Engineer: The target is a glycosyltransferase family 2 protein from Bacteroidales: MTNNTTSSPHLSTKKVAIVILNWNGAKLMEEFLPSVIAYSPAERAEVVVADNGSTDNSIALLQEKFPSVRIIRLDKNYGFAEGYNQALKQLDNEYTVLLNSDVEVTPGWLDAPLAALEADTHTAPAQP

The starting minibinder has 63 residues: LMKKKSGEPAWPIILFEGKLAFVEDHKGKTEIIVVDISQERFLELMKESDDPAEVIFNYLKNQ

The two are predicted to dock like this:
């Protein structure tokens, strides 16, 4: 009779998607992804790598060493802006963070920015 | 905080509900600048420039 499978299983329920565009950057991801995974709040955020048609071992690296990362595989290198555009079409998170593949983050790196943005949202809709 | 491989600070771009938050380092202070621009519009402008700060600056000038 009832089923509760009306939701799309391909959509994230996390508030935040942290999106990293990758092209032939397996070495960069091996160096820099650990901090992004470690210091991003897993309860609220998912880490997504959009692979822009890489020909190095990027996909194998992600599958073997970073299984918690969601992979969006693009069929070719679309370049920087269009690569992000193609990836973001597959996401509907409330906040989407665009992050370079050569960035190391520290504990709490998203806390202040997200808190500031959430405070504005709560203030606006709460006015009677 | 964030750092690039070069050691220079890196700041995220956050897209949400018809807006973009861009973090700016101003005289040693970190400020968050919120811009009314859709995700679609922002990414369209990025086709001509890989520098998000340049894209946002030019967008605001043309308002």
């Amino acid at each position: 009779m009832t089923n509760n499978t009306t939701s799309s299983p391909h959509l994230s329920t996390k508030k935040v998607a942290i999106v990293i565009l990758n092209w032939n950057g397996a070495k960069l991801m091996e160096e820099f992804l650990p901090s992004v995974i470690a210091y991003s709040p897993a309860e609220r955020a998912e880490v997504v790598v959009a692979d822009n048609g890489s020909t190095d071992n990027s996909i194998a690296l992600l599958q073997e060493k970073f299984p918690s990362v969601r992979i969006i595989r693009l069929d070719k290198n679309y370049g920087f802006a269009e690569g992000y555009n193609q990836a973001l079409k597959q996401l509907d998170n409330e906040y989407t963070v665009l992050l370079n593949s050569d960035v190391e983050v520290t504990p709490g790196w998203l806390d202040a920015p997200l808190a500031a943005l959430e405070a504005d949202t709560h203030t606006a809709p709460a006015q009677p | 905080l964030m750092k690039k491989k070069s050691g220079e600070p890196a700041w995220p771009i956050i897209l949400f509900e018809g807006k973009l938050a861009f973090v700016e380092d101003h005289k040693g202070k970190t400020e968050i600048i919120v811009v009314d621009i859709s995700q679609e519009r922002f990414l369209e402008l990025m086709k001509e420039s890989d520098d998000p700060a340049e894209v946002i600056f030019n967008y605001l000038k043309n308002q």

Where do they meet?

Analyst: The binder's first strand pairs with the target's strand at T96 and L98, and its opening loop follows target E104 and T106. Its sheet covers target P113 and L117, while its first helix meets the target helix bearing F80 and L88. All structures and outcomes here are predictions, unchecked by experiment.

Engineer: Does P12→M with F16→R, both in the binder's first strand, lose or gain affinity?

Analyst: It gains predicted affinity. Proline touches only target W109, whereas methionine also reaches V97, L110 and P113, a hydrophobic patch suited to its flexible side chain. Arginine keeps phenylalanine's contact with target Y95 and trades L117 for a salt bridge to E94 and a hydrogen bond to T121. Either mutation could be responsible, and both enter the working design.

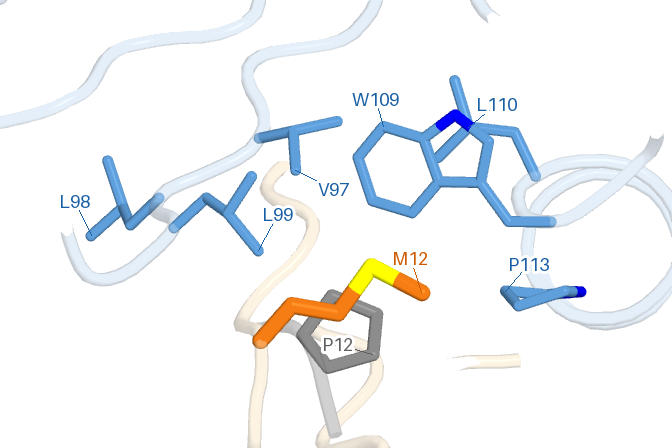
P12→M near target V97, W109, L110 and P113, with the old side chain gray, the new one orange and target residues blue. Only one of the repeated predictions is pictured each time, with dashes for its possible hydrogen bonds; some don't hold up in repeat predictions, and the text doesn't count them.

Engineer: Any binding penalty from I13→V with R16→F?

Analyst: None is predicted, and no bonus, so the working design stays. Valine preserves the backbone hydrogen bond and packing with target L98. Phenylalanine rests against target E94, Y95 and T121 without arginine's polar bonds, suggesting those are dispensable.

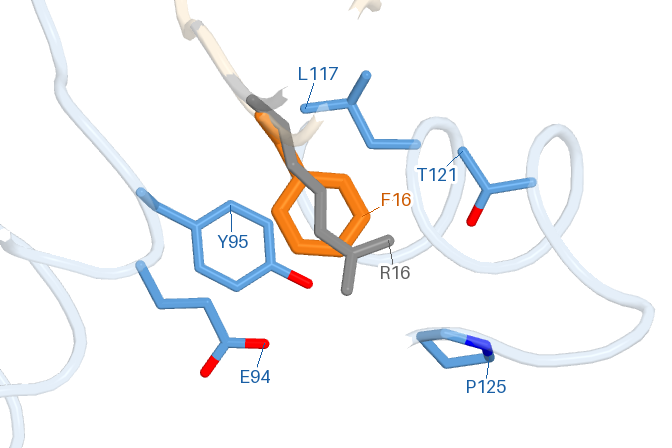
R16→F beside target E94, Y95 and T121.

Engineer: Should R16→P with L43→A, in the first helix, bind worse than the working design?

Analyst: Yes, far worse in the prediction, with no reliable placement of the binder. Proline lacks a backbone NH and may distort the strand, while alanine shortens a side chain that meets target N85. Their effects cannot be separated.

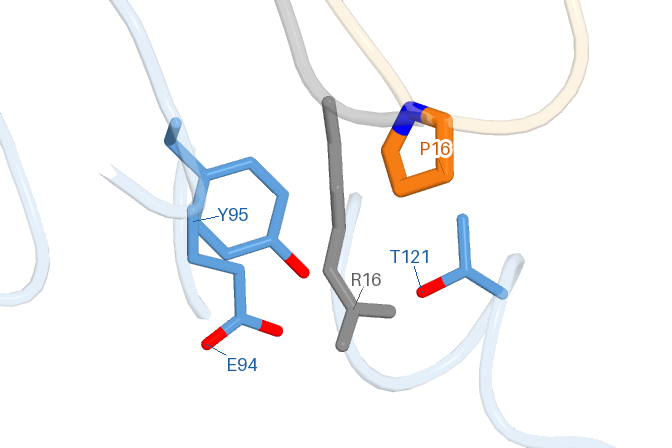
R16→P with target E94, Y95 and T121.

Engineer: How do I14→V and R16→A affect recognition of the target?

Analyst: Predicted recognition is essentially the same. Valine keeps target Y95, V97 and L117 but loses P113 and L114, and alanine touches only Y95. The strand apparently tolerates this trimming, but neither mutation is kept.

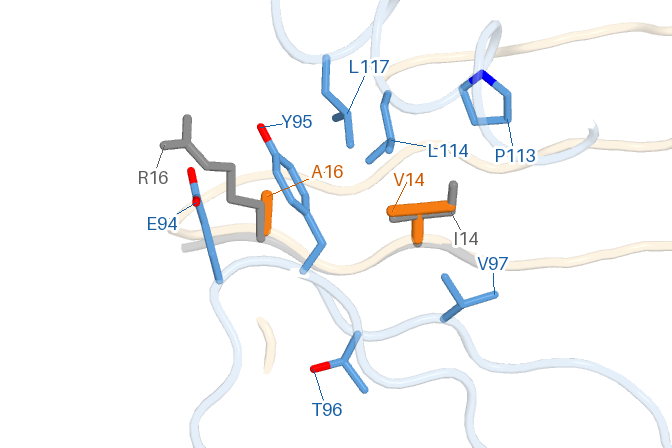
I14→V and R16→A near target E94, Y95, V97 and L117.

Engineer: Say what L1→I with R16→N does to the interaction.

Analyst: Nothing notable; the modelled interaction holds. In the opening loop, isoleucine retains the backbone's hydrogen bonds to target T106 but leaves W109 and P113, as binder M2 picks up W109. Asparagine stays against target Y95 and replaces the salt bridge with a hydrogen bond to E94's backbone.

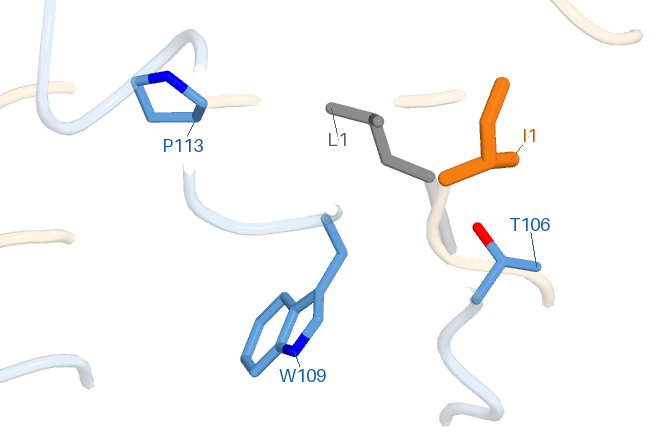
L1→I beside target T106, W109 and P113.

Engineer: What is the net effect of L20→K and V23→L, in the second strand?

Analyst: A large net loss in predicted binding. Binder L20 only grazes target L117, and V23 sits against P113. The new design has no dependable pose, so I can only speculate that added charge or a longer side chain disturbs the sheet's packing.

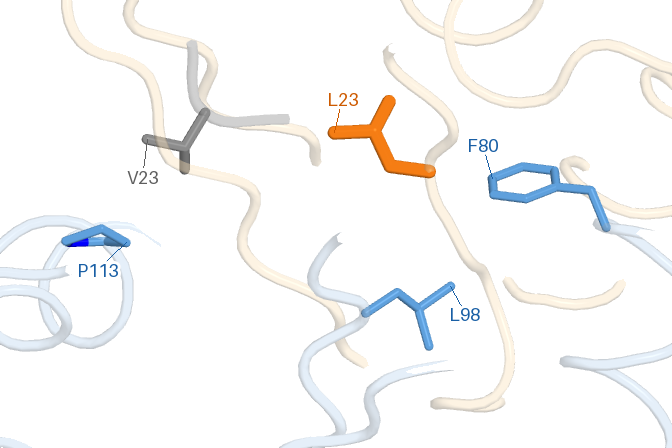
V23→L laid onto the working design's pose, with target F80, L98 and P113.

Engineer: Is affinity lost or gained with L1→Y and L20→Y?

Analyst: Predicted affinity falls sharply. Binder Y1 keeps its bonds to target T106 and lies against it instead of W109 and P113. Binder Y20, like leucine, scarcely reaches target L117, and binder V34 loses target A116. These modest shifts don't explain so large a loss.

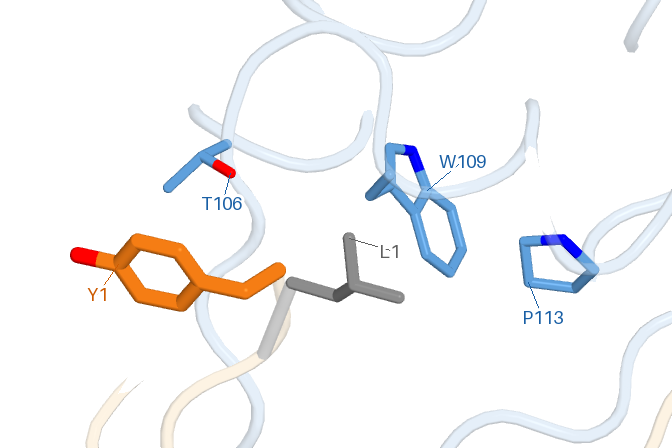
L1→Y beside target T106, W109 and P113.

Engineer: Is there a penalty for M12→F with K47→L, in the first helix?

Analyst: Neither penalty nor bonus is expected. Phenylalanine adds target L99 to methionine's contacts, while leucine swaps the salt bridge with target E82 for simple packing. Both may be neutral, or they may cancel. The working design is unchanged.

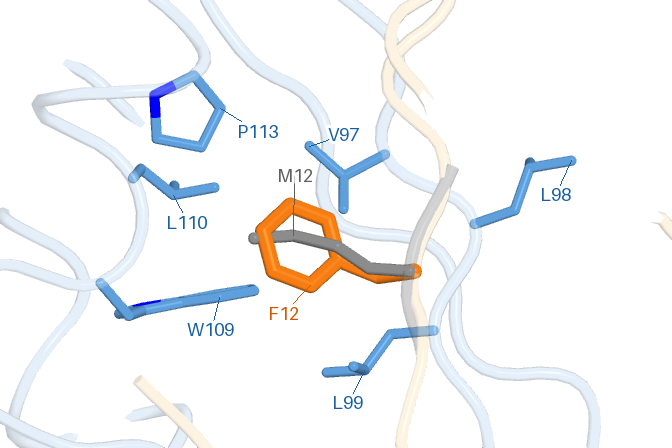
M12→F among target V97, L99, W109, L110 and P113.

Engineer: Should L15→I in the first strand, with D50→E in a loop, weaken binding?

Analyst: No, predicted binding is about the same. Both conservative mutations preserve their contacts: isoleucine pairs with target T96's backbone and touches L98, and glutamate stays against target F80.

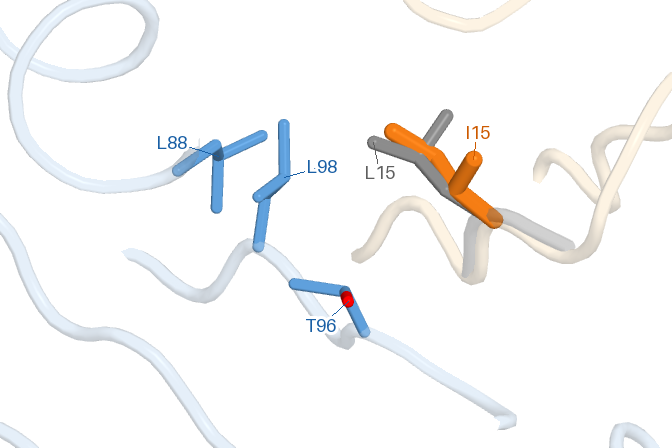
L15→I near target L88, T96 and L98.

Engineer: What happens to recognition with I14→Y and L15→F?

Analyst: Modelled recognition suffers. Tyrosine loses target Y95 and L117 and takes over L110 from binder M12. Phenylalanine keeps leucine's contacts and adds packing against target T96. Two aromatic rings may be too bulky for this stretch of strand, though neither is tested alone.

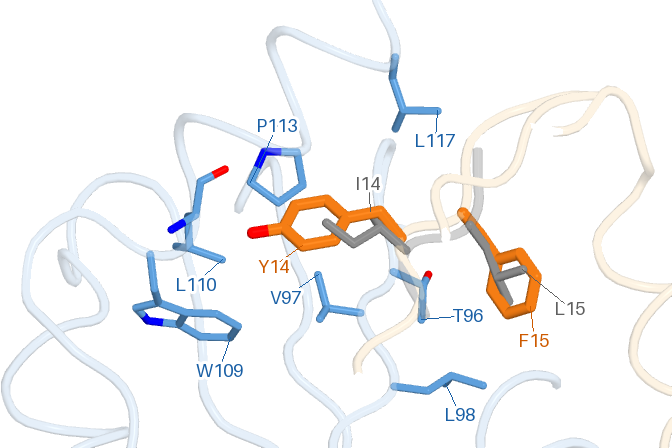
I14→Y and L15→F near target T96, V97, L98, L110 and L117.

Engineer: What do K3→Y, in the opening loop, and L20→Y do to the interaction?

Analyst: They loosen the predicted interaction. Binder Y3 keeps its backbone bond to target E104, adding packing and another hydrogen bond, while Y20 still just brushes L117. However, binder L1 loses target W109 and P113, and binder V34 again loses A116. Both designs containing L20→Y fare worse, which casts suspicion on it without isolating it.

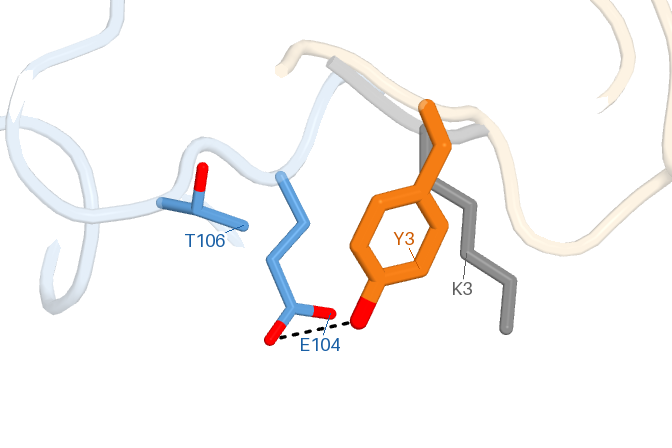
K3→Y beside target E104 and T106.

Engineer: And the net effect of K3→R with R16→Q?

Analyst: No net effect on computed binding. Binder R3 adds a salt bridge to target E104, while Q16 gives up E94 and T121 and hydrogen-bonds to Y95. These polar contacts may balance out or simply matter little.

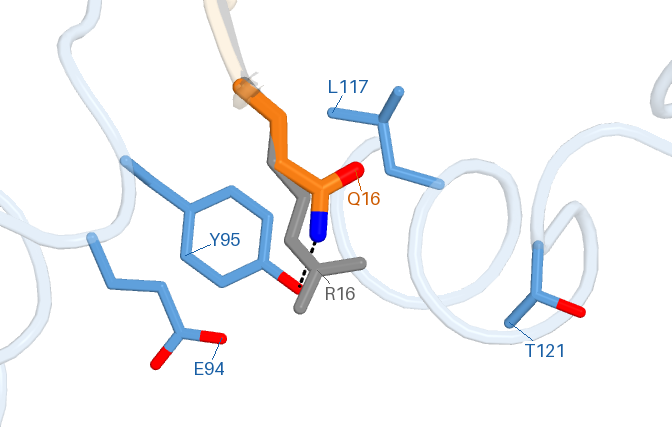
R16→Q beside target E94, Y95 and T121.

Engineer: Does L1→R with V34→F, in the third strand, gain or lose affinity?

Analyst: Neither, by prediction. Arginine retains the backbone's bonds to target T106 while losing W109 and P113, and binder M2 again takes up W109. Phenylalanine keeps target A116 and exchanges D120 for L117, a more hydrophobic partner, without evident benefit.

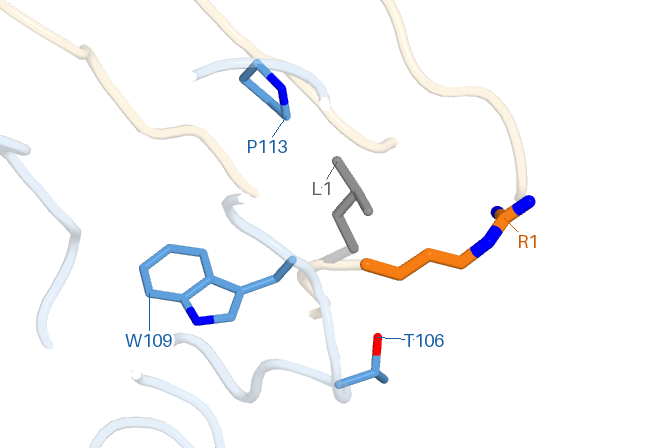
L1→R beside target T106, W109 and P113.

Engineer: Any cost to K19→R in the second strand with Q39→E in the first helix?

Analyst: No predicted cost, and no benefit. Arginine replaces lysine's packing against target D120 and T121 with a hydrogen bond to D120's backbone. Glutamate, similar in shape to glutamine, still touches target L88.

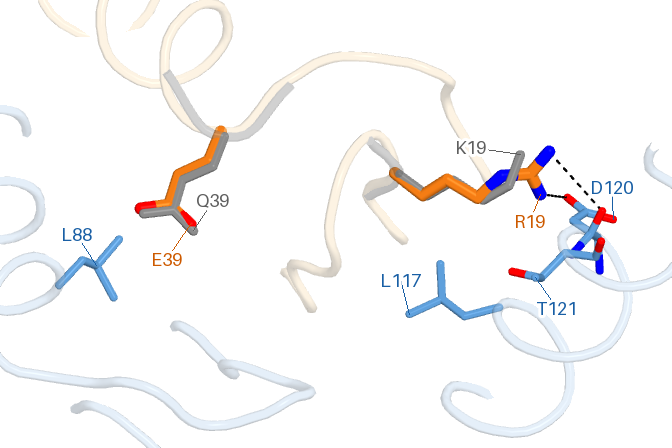
K19→R and Q39→E with target L88, D120 and T121.

Engineer: Would I13→L with L43→F bind worse?

Analyst: No, it is expected to match the working design, which stays. Leucine maintains the contacts with target L98. Phenylalanine reaches beyond target N85 to A81, Y84, L88 and L98, so broader contact need not mean a better design.

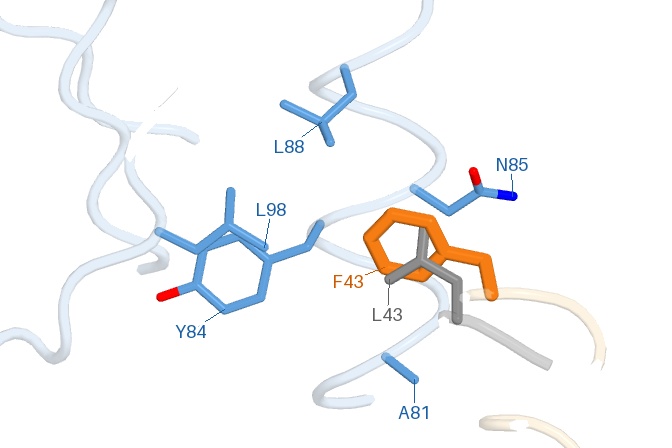
L43→F among target A81, Y84, N85, L88 and L98.

Engineer: How does recognition respond to L1→M with L15→A?

Analyst: Predicted recognition improves greatly, and both mutations join the working design. Methionine keeps the bonds to target T106 but leaves W109 and P113, with binder M2 meeting W109. Alanine keeps its backbone bond to target T96 and releases L98, while binder Q39 now touches L98 and hydrogen-bonds to T96. The smaller side chain may make room for the helix, but no design separates the two mutations.

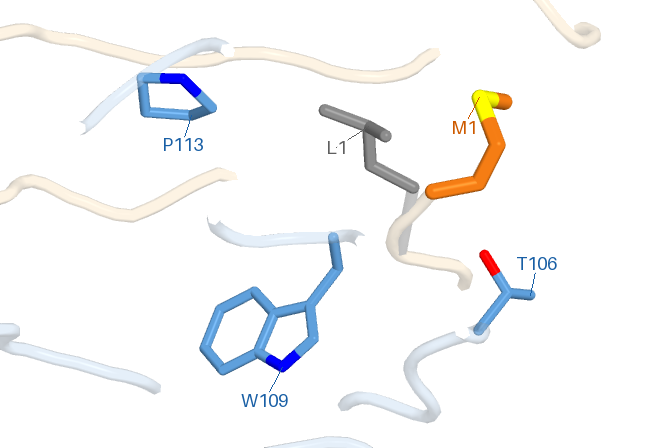
L1→M beside target T106, W109 and P113.

Engineer: Which design is best overall?

Analyst: The one carrying L1→M, P12→M, L15→A and F16→R, predicted to bind far better than the start, with a confidently modelled interface: MMKKKSGEPAWMIIAREGKLAFVEDHKGKTEIIVVDISQERFLELMKESDDPAEVIFNYLKNQ

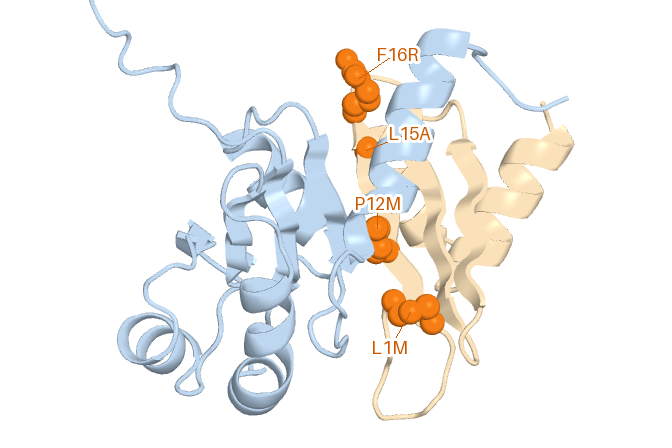
The whole complex, with the target pale blue, the binder pale orange and side chains that differ from the start as orange spheres.

Engineer: What does this target want from a binder?

Analyst: The predictions favor backbone pairing, from binder positions 1, 3, 13 and 15 to target T106, E104, L98 and T96 respectively. They favor hydrophobic cover around target V97 and P113, with methionine or phenylalanine at binder 12 and isoleucine or valine at 14. Position 13 accepts several aliphatic side chains, and the best design combines a small residue at 15 with methionine at 1. In the helix, leucine or phenylalanine at 43 suits the surface around target Y84 and L98.

Binder position 16 takes varied side chains, and its salt bridge looks optional. The combinations to avoid are proline at 16 with alanine at 43, aromatics at both 14 and 15, lysine at 20 with leucine at 23, and tyrosine at 20 with another at 1 or 3.